# Mutating an antibody Fv against a bacterial DUF3791 protein

We start with an antibody Fv that sits against a mostly helical patch of a bacterial DUF3791 domain-containing protein, holding on mainly through two heavy-chain loops. Every structure and outcome here is a model's prediction, and none is a laboratory measurement.

Here is the target: MTANPILLQKKYSRVIECFAKQQGLSLDAALDFFYHSQVYQLIRDGVSDMHCMSDAYLAEELKQEYEEKVPVNEVVKEKTK

And here is the starting design: VH: QVQLVQSGAEVKKPGSSVKVSCKASGGRSKRKLFSWVRQAPGQGLEWMGWILLENGNTNYAQKFQGRVIITADESSNTAYMELNSLKSEDTAVYYCAKLSYLPLPGGSLYLLWDRDIWGQGTMVTVSS VL: DIVLTQTPLSLPVSLGDQASISCRSSQSLLGSNGENQLHWYLQKPGQSPKLLIYKASNRASGVPDRFSGSGSGTDFTLKISRVEAEDLGVYFCSQTAYDLSMTFGAGTKLELK

Predicted starting complex, target first:
Amino acid sequence: MTANPILLQKKYSRVIECFAKQQGLSLDAALDFFYHSQVYQLIRDGVSDMHCMSDAYLAEELKQEYEEKVPVNEVVKEKTK
Amino acid sequence: QVQLVQSGAEVKKPGSSVKVSCKASGGRSKRKLFSWVRQAPGQGLEWMGWILLENGNTNYAQKFQGRVIITADESSNTAYMELNSLKSEDTAVYYCAKLSYLPLPGGSLYLLWDRDIWGQGTMVTVSS
Amino acid sequence: DIVLTQTPLSLPVSLGDQASISCRSSQSLLGSNGENQLHWYLQKPGQSPKLLIYKASNRASGVPDRFSGSGSGTDFTLKISRVEAEDLGVYFCSQTAYDLSMTFGAGTKLELK
Repeated sequence: MTANPILLQKKYSRVIECFAKQQGLSLDAALDFFYHSQVYQLIRDGVSDMHCMSDAYLAEELKQEYEEKVPVNEVVKEKTK
Repeated sequence: QVQLVQSGAEVKKPGSSVKVSCKASGGRSKRKLFSWVRQAPGQGLEWMGWILLENGNTNYAQKFQGRVIITADESSNTAYMELNSLKSEDTAVYYCAKLSYLPLPGGSLYLLWDRDIWGQGTMVTVSS
Repeated sequence: DIVLTQTPLSLPVSLGDQASISCRSSQSLLGSNGENQLHWYLQKPGQSPKLLIYKASNRASGVPDRFSGSGSGTDFTLKISRVEAEDLGVYFCSQTAYDLSMTFGAGTKLELK
């Protein structure tokens, strides 16, 4: 058994935190984007073993999806953590 | 929202070349696959090739190998399609389309399908 | 080379009819990850093609649920449960199973009787 639900939730949290730091986003904005992202769907569904990839790999792919979908003039401002 | 804007219509003589541009605006990712598809009047869709914006890698349909050159300029977020040795049969609307991709370990690509984006089309008329 | 064969090439309907369009591939479109690399597009007159269904059965964003896709391997079907006027146009199947090339079927024209 490789996909423990608790471990997967902890992985989501680490990926979200990494992404938020890299983009200068609030944790709330980063969390909202992640759970609506294709990256999340691929991890959740185990597509091409995405759930086994490193946190840094997944955060980079989430960054790419974000930069494609969110124009610079619509970026949610960073909030105090 | 990402939009693709193509260059304007062209009228060309047989034997000449045409170069059509396709600029992506709104999206900042460099992980774009641009695909070129043409449609002759009253005909179906015909795939010509694709390019990866990030690294310039291409794949051409066999029919167009040797006549088509697809290039990209990452800094301007623009893809180009050049078709050489034009014939009247090349009269068509030329479309660009964009998909995002995710690189997989081992170098393969995973296409991300949620909504593809198509340009408005560029009419190229080849007449003597 | 992959050949996609659509049937019928022309499909006259009345509004409210159920419509069904077939796409058959010369080679399997089932990827090693279990996903079928077969997609459906609609092109309305004077417009660019628009994605309806990707990977055999997934509706693209904004596509009404009266559209459904099914099939696997070499045999695929697009169904419209109740045809509306906005559904008229030419439907294309397309594949991306081999080197991400986008081979297209010849198209099926959905038109009023």

Numbering runs sequentially along each chain. HC and LC mark the antibody's heavy and light chains, and unmarked residues are the target's.

In CDR-H1, HC Arg28, HC Arg31 and HC Lys32 form salt bridges with Glu67, Glu61 and Glu68 respectively. CDR-H3 adds another, from HC Lys98 to Glu68, and lays largely nonpolar side chains against Leu42, Val47, Met50 and Met53. This design is our first lead.

## HC arginine 31 to phenylalanine, leucine 112 to asparagine, aspartate 114 to asparagine

Placed in the current lead, these mutations shift predicted binding sharply for the worse. Phenylalanine cannot replace the salt bridge from HC Arg31 to Glu61, while the other two positions only graze the target in the lead. Lost charge is a plausible cause, but the candidate has no reliable pose to inspect.

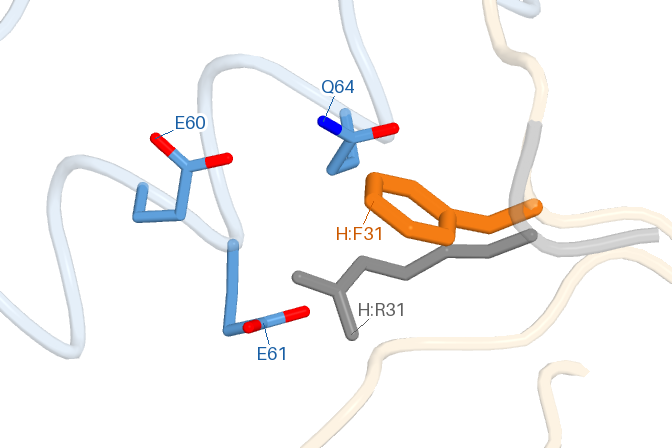
HC arginine 31 (gray) to phenylalanine (orange), overlaid on the lead's pose, with target Glu60, Glu61 and Gln64 in blue. Throughout, dashed lines are the polar contacts of just the one model drawn; the text goes by what most predictions agree on, which may be fewer bonds.

## HC arginine 28 to glutamate, leucine 102 to proline, leucine 112 to valine

Modelled binding deteriorates badly, and no clear pose emerges. Glutamate would face Glu67 with a like charge, and proline may distort the loop where HC Leu102 rests against Met50 and Glu61. Either could contribute.

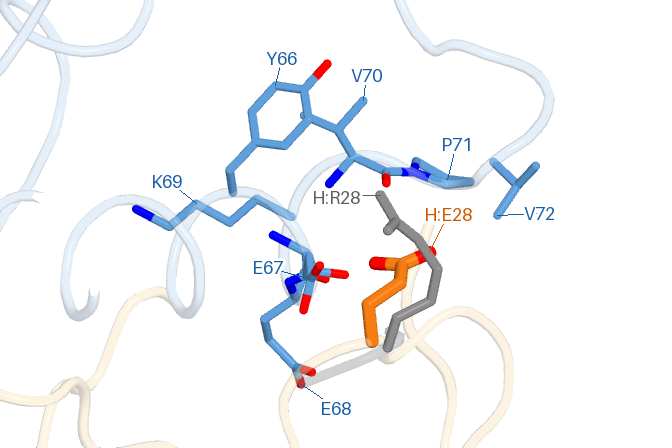
HC arginine 28 to glutamate, overlaid on the lead's pose near Glu67, Val70 and Val72.

## HC tyrosine 110 to isoleucine

For this candidate, predicted binding is far stronger than the current lead's. Tyrosine touches Leu42 and Val47; isoleucine keeps only Leu42. Elsewhere, though, HC Leu102 reaches Tyr57, HC Asp114 meets Gln38, and the HC Arg28 backbone hydrogen-bonds to Glu68. The smaller side chain may let both loops settle more closely. We carry it forward.

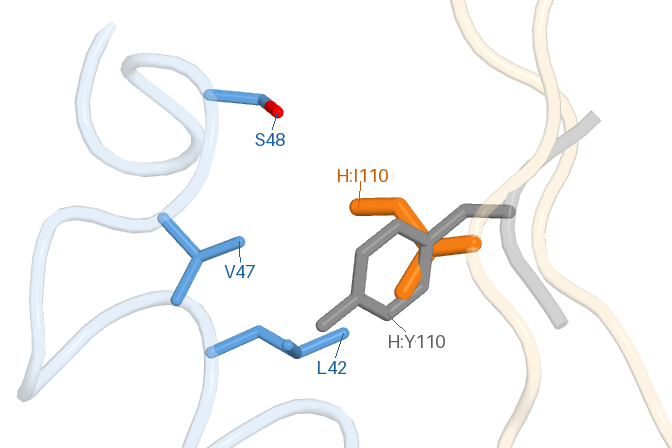
HC tyrosine 110 to isoleucine, beside Leu42, Val47 and Ser48.

## HC glycine 26 to methionine, glycine 27 to tyrosine, leucine 102 to serine

With these mutations, the antibody is expected to bind much more loosely, and its placement becomes uncertain. The glycines skim Glu68, where bulky replacements may not fit. Serine also offers little of the nonpolar surface that HC Leu102 presents to Met50, Tyr57 and Glu61.

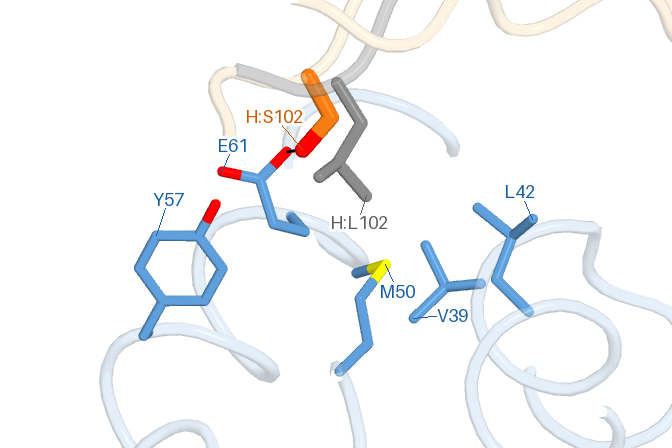
HC leucine 102 to serine, with Met50, Tyr57 and Glu61.

## HC arginine 28 to methionine, arginine 31 to tyrosine, aspartate 114 to tyrosine

Putting these into the current lead moves computed binding steeply downward. The model cannot settle on a pose, so we reason from the lead. There, HC Arg31 pairs with Glu61, HC Asp114 pairs with Lys69, and HC Arg28 hydrogen-bonds to the Val70 backbone. All three charges vanish together.

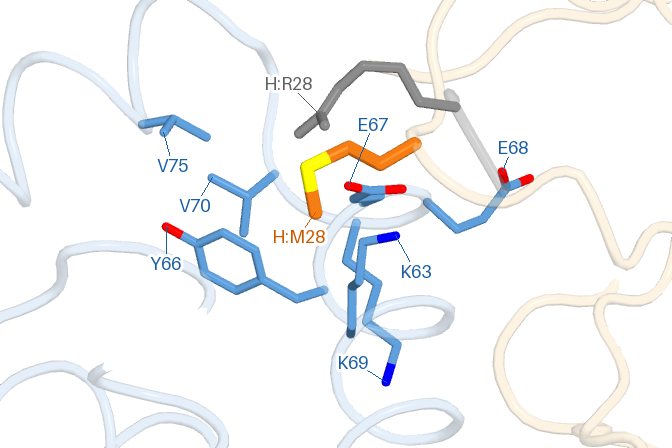
HC arginine 28 to methionine, superimposed on the lead's pose near Tyr66, Glu67 and Val70.

## HC arginine 28 to valine, lysine 30 to asparagine, tryptophan 113 to histidine

Predicted binding falls far below the current lead's, with no dependable pose. In the lead, HC Lys30 contacts Gln64 and HC Trp113 just brushes Gln38. Valine lacks arginine's reach and its hydrogen bond to Val70, which makes it a suspect, though not an isolated one.

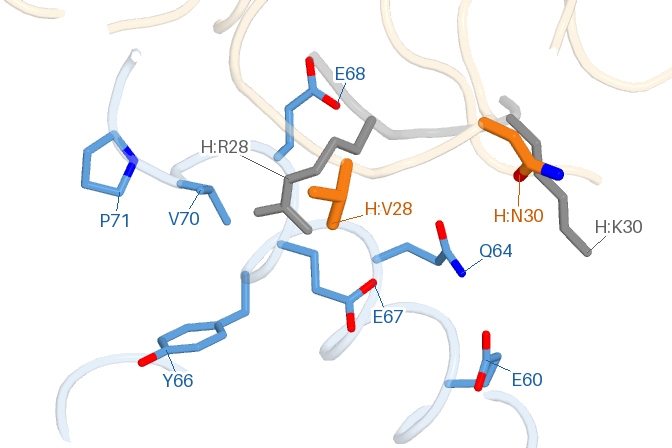
HC arginine 28 to valine and lysine 30 to asparagine, with Gln64, Glu67 and Val70.

## HC arginine 28 to asparagine, serine 29 to glutamate; LC tyrosine 54 to histidine

This candidate's modelled binding is much weaker, and its pose is unresolved. HC Ser29 hydrogen-bonds to Gln64 and lies against Glu68, so glutamate there may be repelled just as the neighboring positive charge disappears. LC Tyr54, in the framework, has only a glancing contact with Gln38.

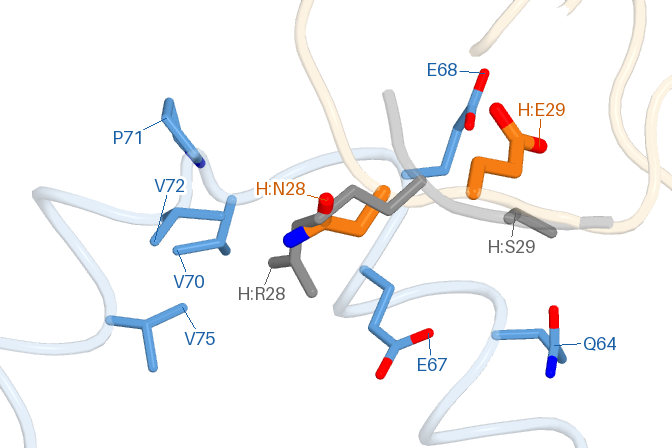
HC arginine 28 to asparagine and serine 29 to glutamate, overlaid on the lead's pose near Gln64, Glu67 and Glu68.

## HC proline 103 to lysine; LC glycine 31 to tyrosine, leucine 100 to asparagine

Here the antibody is predicted to bind more tightly. The backbone at HC 103, already hydrogen-bonded to Tyr57, now bonds to Glu61 too, plausibly because lysine has the amide hydrogen that proline lacks. Neither LC position makes steady contact.

The pose also shifts. HC Ser100 meets Glu68 and HC Leu102 meets Gln38, while the HC Arg28 backbone releases Glu67 and Glu68. We cannot divide the credit, and all three mutations go forward.

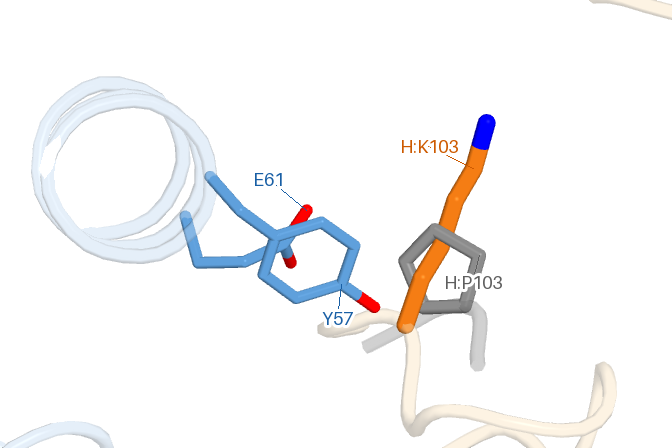
HC proline 103 to lysine, with Tyr57 and Glu61.

## HC serine 29 to leucine, leucine 104 to serine, arginine 115 to glycine

In the new lead, these mutations shift predicted binding very unfavorably, leaving no trustworthy pose. Leucine may crowd the spot that HC Ser29 occupies against Glu67 and Glu68, and serine may lose the packing of HC Leu104 against Val47 and Ser48. HC Arg115 scarcely reaches Glu68.

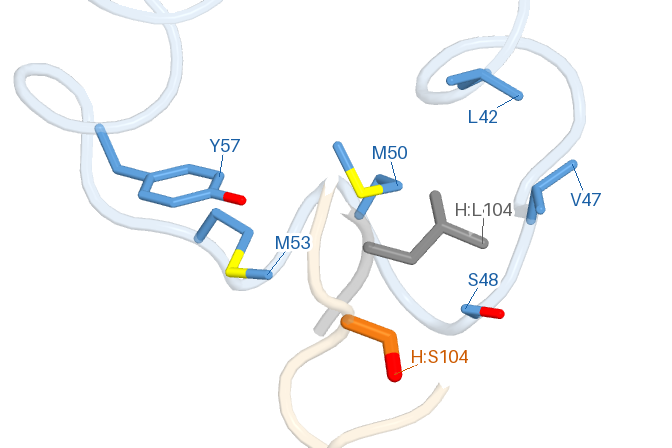
HC leucine 104 to serine, with Val47, Ser48 and Met50.

## HC serine 29 to alanine, leucine 102 to isoleucine, arginine 115 to glycine

Computed binding declines against the current lead. Alanine keeps serine's contacts and adds others. Isoleucine retains Glu61 but trades Gln38 and Val39 for Met50, and glycine makes no steady contact. HC Ser100 and HC Leu112 also lose packing, so losses along CDR-H3 may outweigh the gains in CDR-H1.

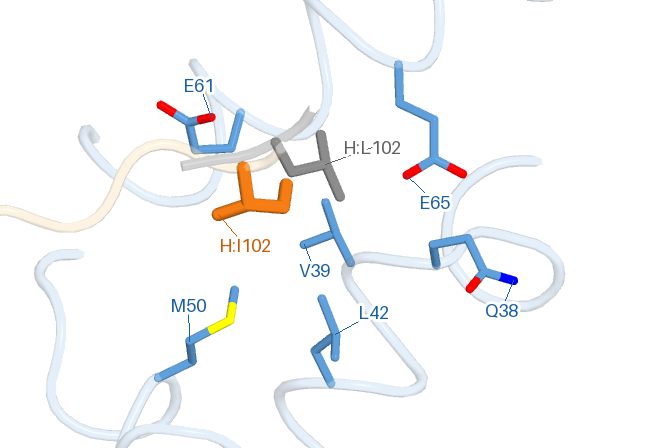
HC leucine 102 to isoleucine, with Gln38, Val39, Met50 and Glu61.

## HC serine 100 to glycine, leucine 112 to aspartate, aspartate 114 to glutamate

For this combination, expected binding is far weaker, and the model finds no firm placement. HC Leu112 lies against Gln38 and Glu65, where aspartate risks repulsion. Glycine removes a side chain next to Glu68, and glutamate lengthens the one paired with Lys69.

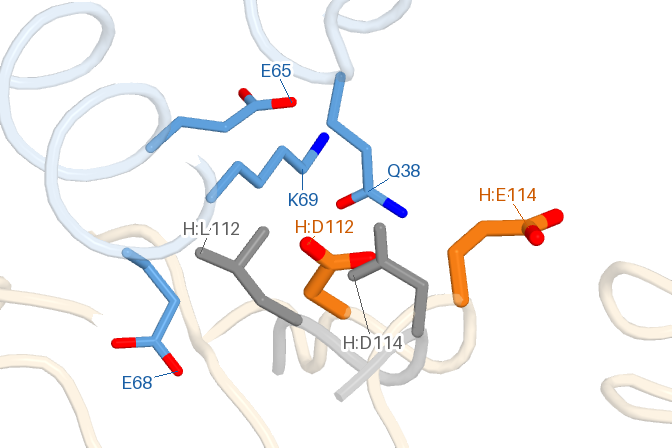
HC leucine 112 to aspartate and aspartate 114 to glutamate, with Gln38, Glu65 and Lys69.

## HC serine 29 to lysine, lysine 103 to leucine, arginine 115 to glutamate

With these, the predicted hold is much looser and the pose doubtful. Leucine could in principle keep the backbone bonds to Tyr57 and Glu61, but it removes a positive charge near that acid. Glutamate may repel Glu68, and lysine may be too large at HC 29.

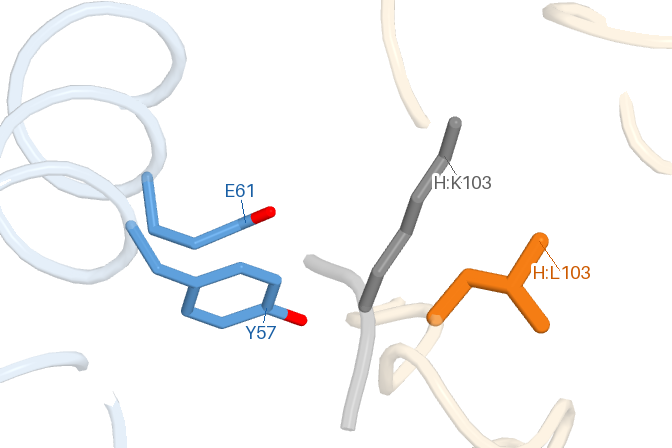
HC lysine 103 to leucine, with Tyr57 and Glu61.

## HC arginine 28 to glycine, isoleucine 110 to phenylalanine, arginine 115 to glutamate

Introduced into the current lead, this set shifts modelled binding unfavorably. Glycine makes a backbone bond with Glu67 but gives up Val70 and Val72. Phenylalanine keeps Leu42 and loses Gln38. Glutamate touches Lys69 but sits close to the like charge of Glu68. Each could carry a cost.

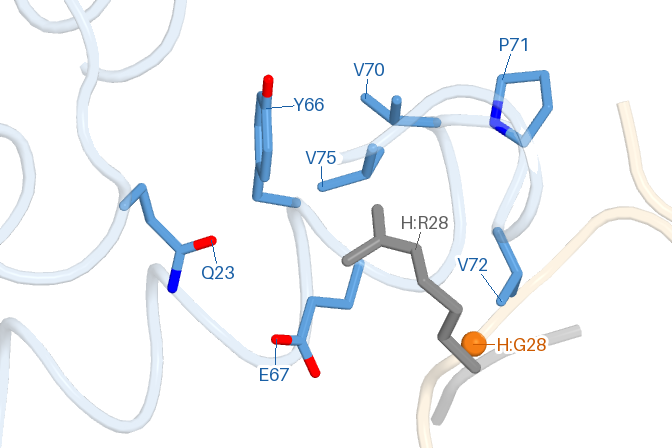
HC arginine 28 to glycine, with Glu67, Val70 and Val72.

## HC glutamate 54 to aspartate, arginine 115 to lysine; LC glutamine 37 to asparagine

Predicted binding worsens, conservative as these mutations are. Only HC Arg115 even grazes the target, and none of the replacements holds a steady contact. Packing rearranges elsewhere, with HC Ser100 leaving Glu68, but the mutated residues' own contacts do not explain the result.

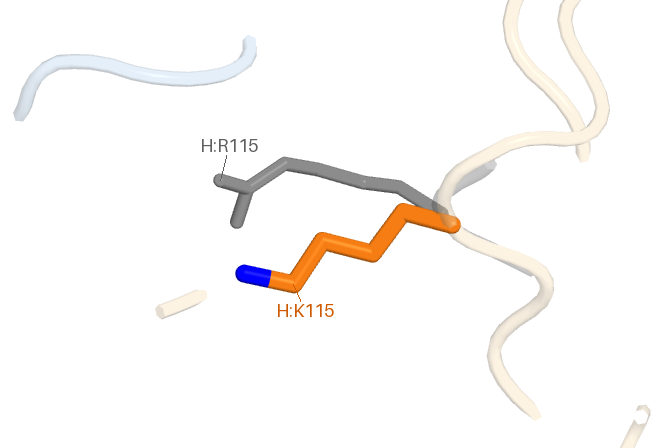
HC arginine 115 to lysine, with the lead overlaid on the candidate's pose and no target residue near enough to draw.

## HC lysine 103 to isoleucine, proline 105 to leucine; LC alanine 56 to valine

This candidate's computed binding is far below the current lead's, without a convincing pose. HC Lys103 bonds to Tyr57 and Glu61, and HC Pro105 rests on Met53, so replacing both may reshape the loop. LC Ala56 has no steady contact to lose.

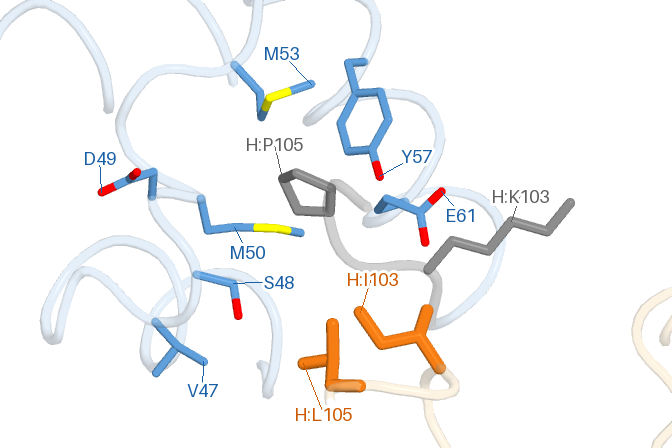
HC lysine 103 to isoleucine and proline 105 to leucine, overlaid on the lead's pose near Met53, Tyr57 and Glu61.

## HC arginine 28 to lysine

With this single mutation, the antibody is predicted to bind more loosely. Lysine keeps the charge and the contact with Glu67, yet loses the Val70 backbone hydrogen bond and the Val72 packing. Charge alone seems insufficient here: arginine's longer reach and flat, hydrogen-bonding tip probably matter.

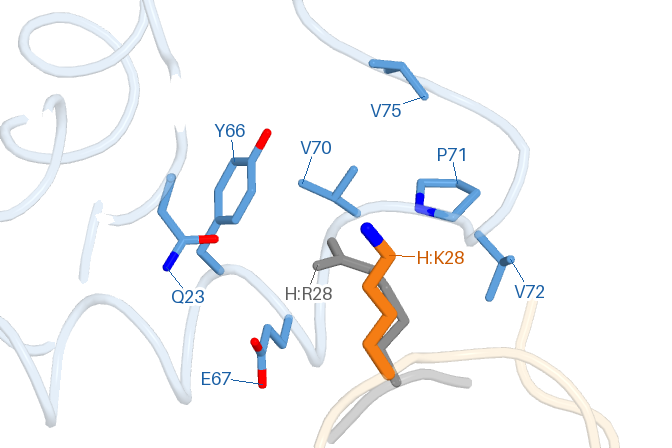
HC arginine 28 to lysine, with Glu67, Val70 and Val72.

## HC lysine 98 to tyrosine, leucine 104 to asparagine, aspartate 114 to tyrosine

Added to the current lead, these push predicted binding sharply down, and the pose is left undetermined. The tyrosines cannot reproduce the salt bridges to Glu68 and Lys69, and asparagine puts a polar group where leucine meets Val47.

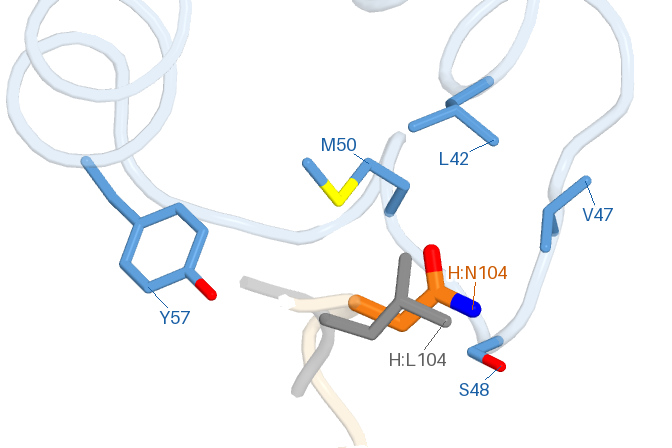
HC leucine 104 to asparagine, superimposed on the lead's pose near Leu42, Val47 and Ser48.

## HC isoleucine 110 to asparagine, aspartate 114 to asparagine; LC asparagine 33 to glycine

Modelled binding improves over the current lead. HC Asn110 keeps Leu42 but drops Gln38, HC Asn114 touches Lys69 without the salt bridge, and LC Gly33 brushes Val47. Meanwhile, HC Arg28 gains a bond to the Tyr66 backbone, HC Pro105 reaches Ser48, and HC Leu112 reaches Glu68. Shedding a negative charge beside this acidic helix may offset the lost bridge, though no mutation is tested alone. All three are kept.

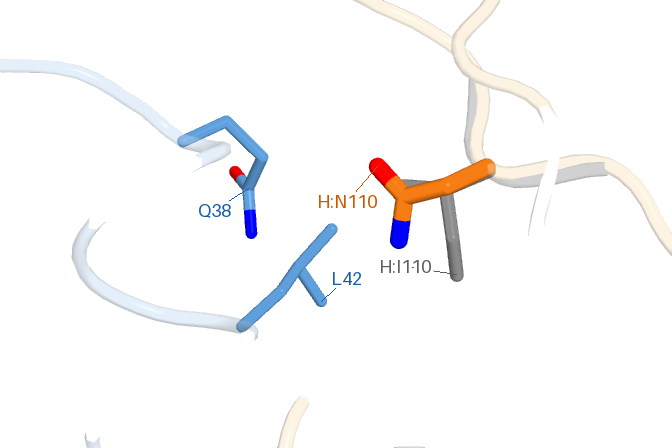
HC isoleucine 110 to asparagine, with Gln38 and Leu42.

## The mutations carried forward

That candidate is the best overall, with predicted binding far stronger than at the start. It carries HC Lys103, HC Asn110, HC Asn114, LC Tyr31, LC Gly33 and LC Asn100.

Here is its sequence: VH: QVQLVQSGAEVKKPGSSVKVSCKASGGRSKRKLFSWVRQAPGQGLEWMGWILLENGNTNYAQKFQGRVIITADESSNTAYMELNSLKSEDTAVYYCAKLSYLKLPGGSLNLLWNRDIWGQGTMVTVSS VL: DIVLTQTPLSLPVSLGDQASISCRSSQSLLYSGGENQLHWYLQKPGQSPKLLIYKASNRASGVPDRFSGSGSGTDFTLKISRVEAEDLGVYFCSQTAYDNSMTFGAGTKLELK

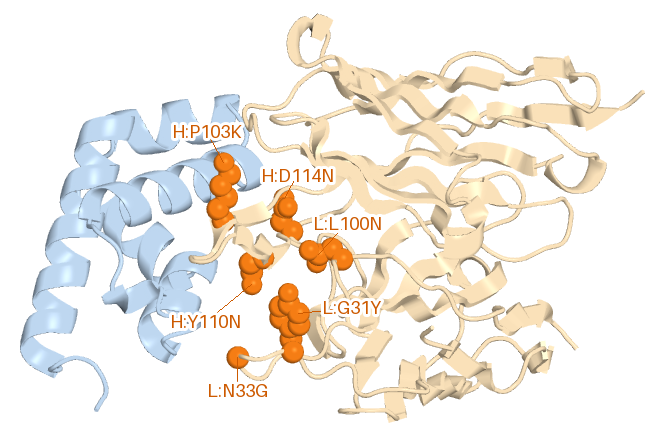
The final complex, with the target pale blue, the antibody pale orange and the side chains changed from the start as orange spheres.

So what does this target want? The predictions favor positive side chains along its acidic helix, with HC Arg31 facing Glu61 and HC Lys98 facing Glu68. At HC 28 they prefer arginine even to lysine. They also favor nonpolar packing from HC Leu102, HC Leu104, HC Pro105 and HC Leu112, small residues at HC 29 and HC 100, lysine at HC 103, and something smaller than tyrosine at HC 110, beside Leu42. HC 114 can be neutral.

Only the preferences at HC 28 and HC 110 draw on single mutations; the rest are inferred from combinations. With that caution, the predictions argue against adding acids near the target's glutamates, crowding CDR-H1 with bulky residues, or making the CDR-H3 contact leucines polar.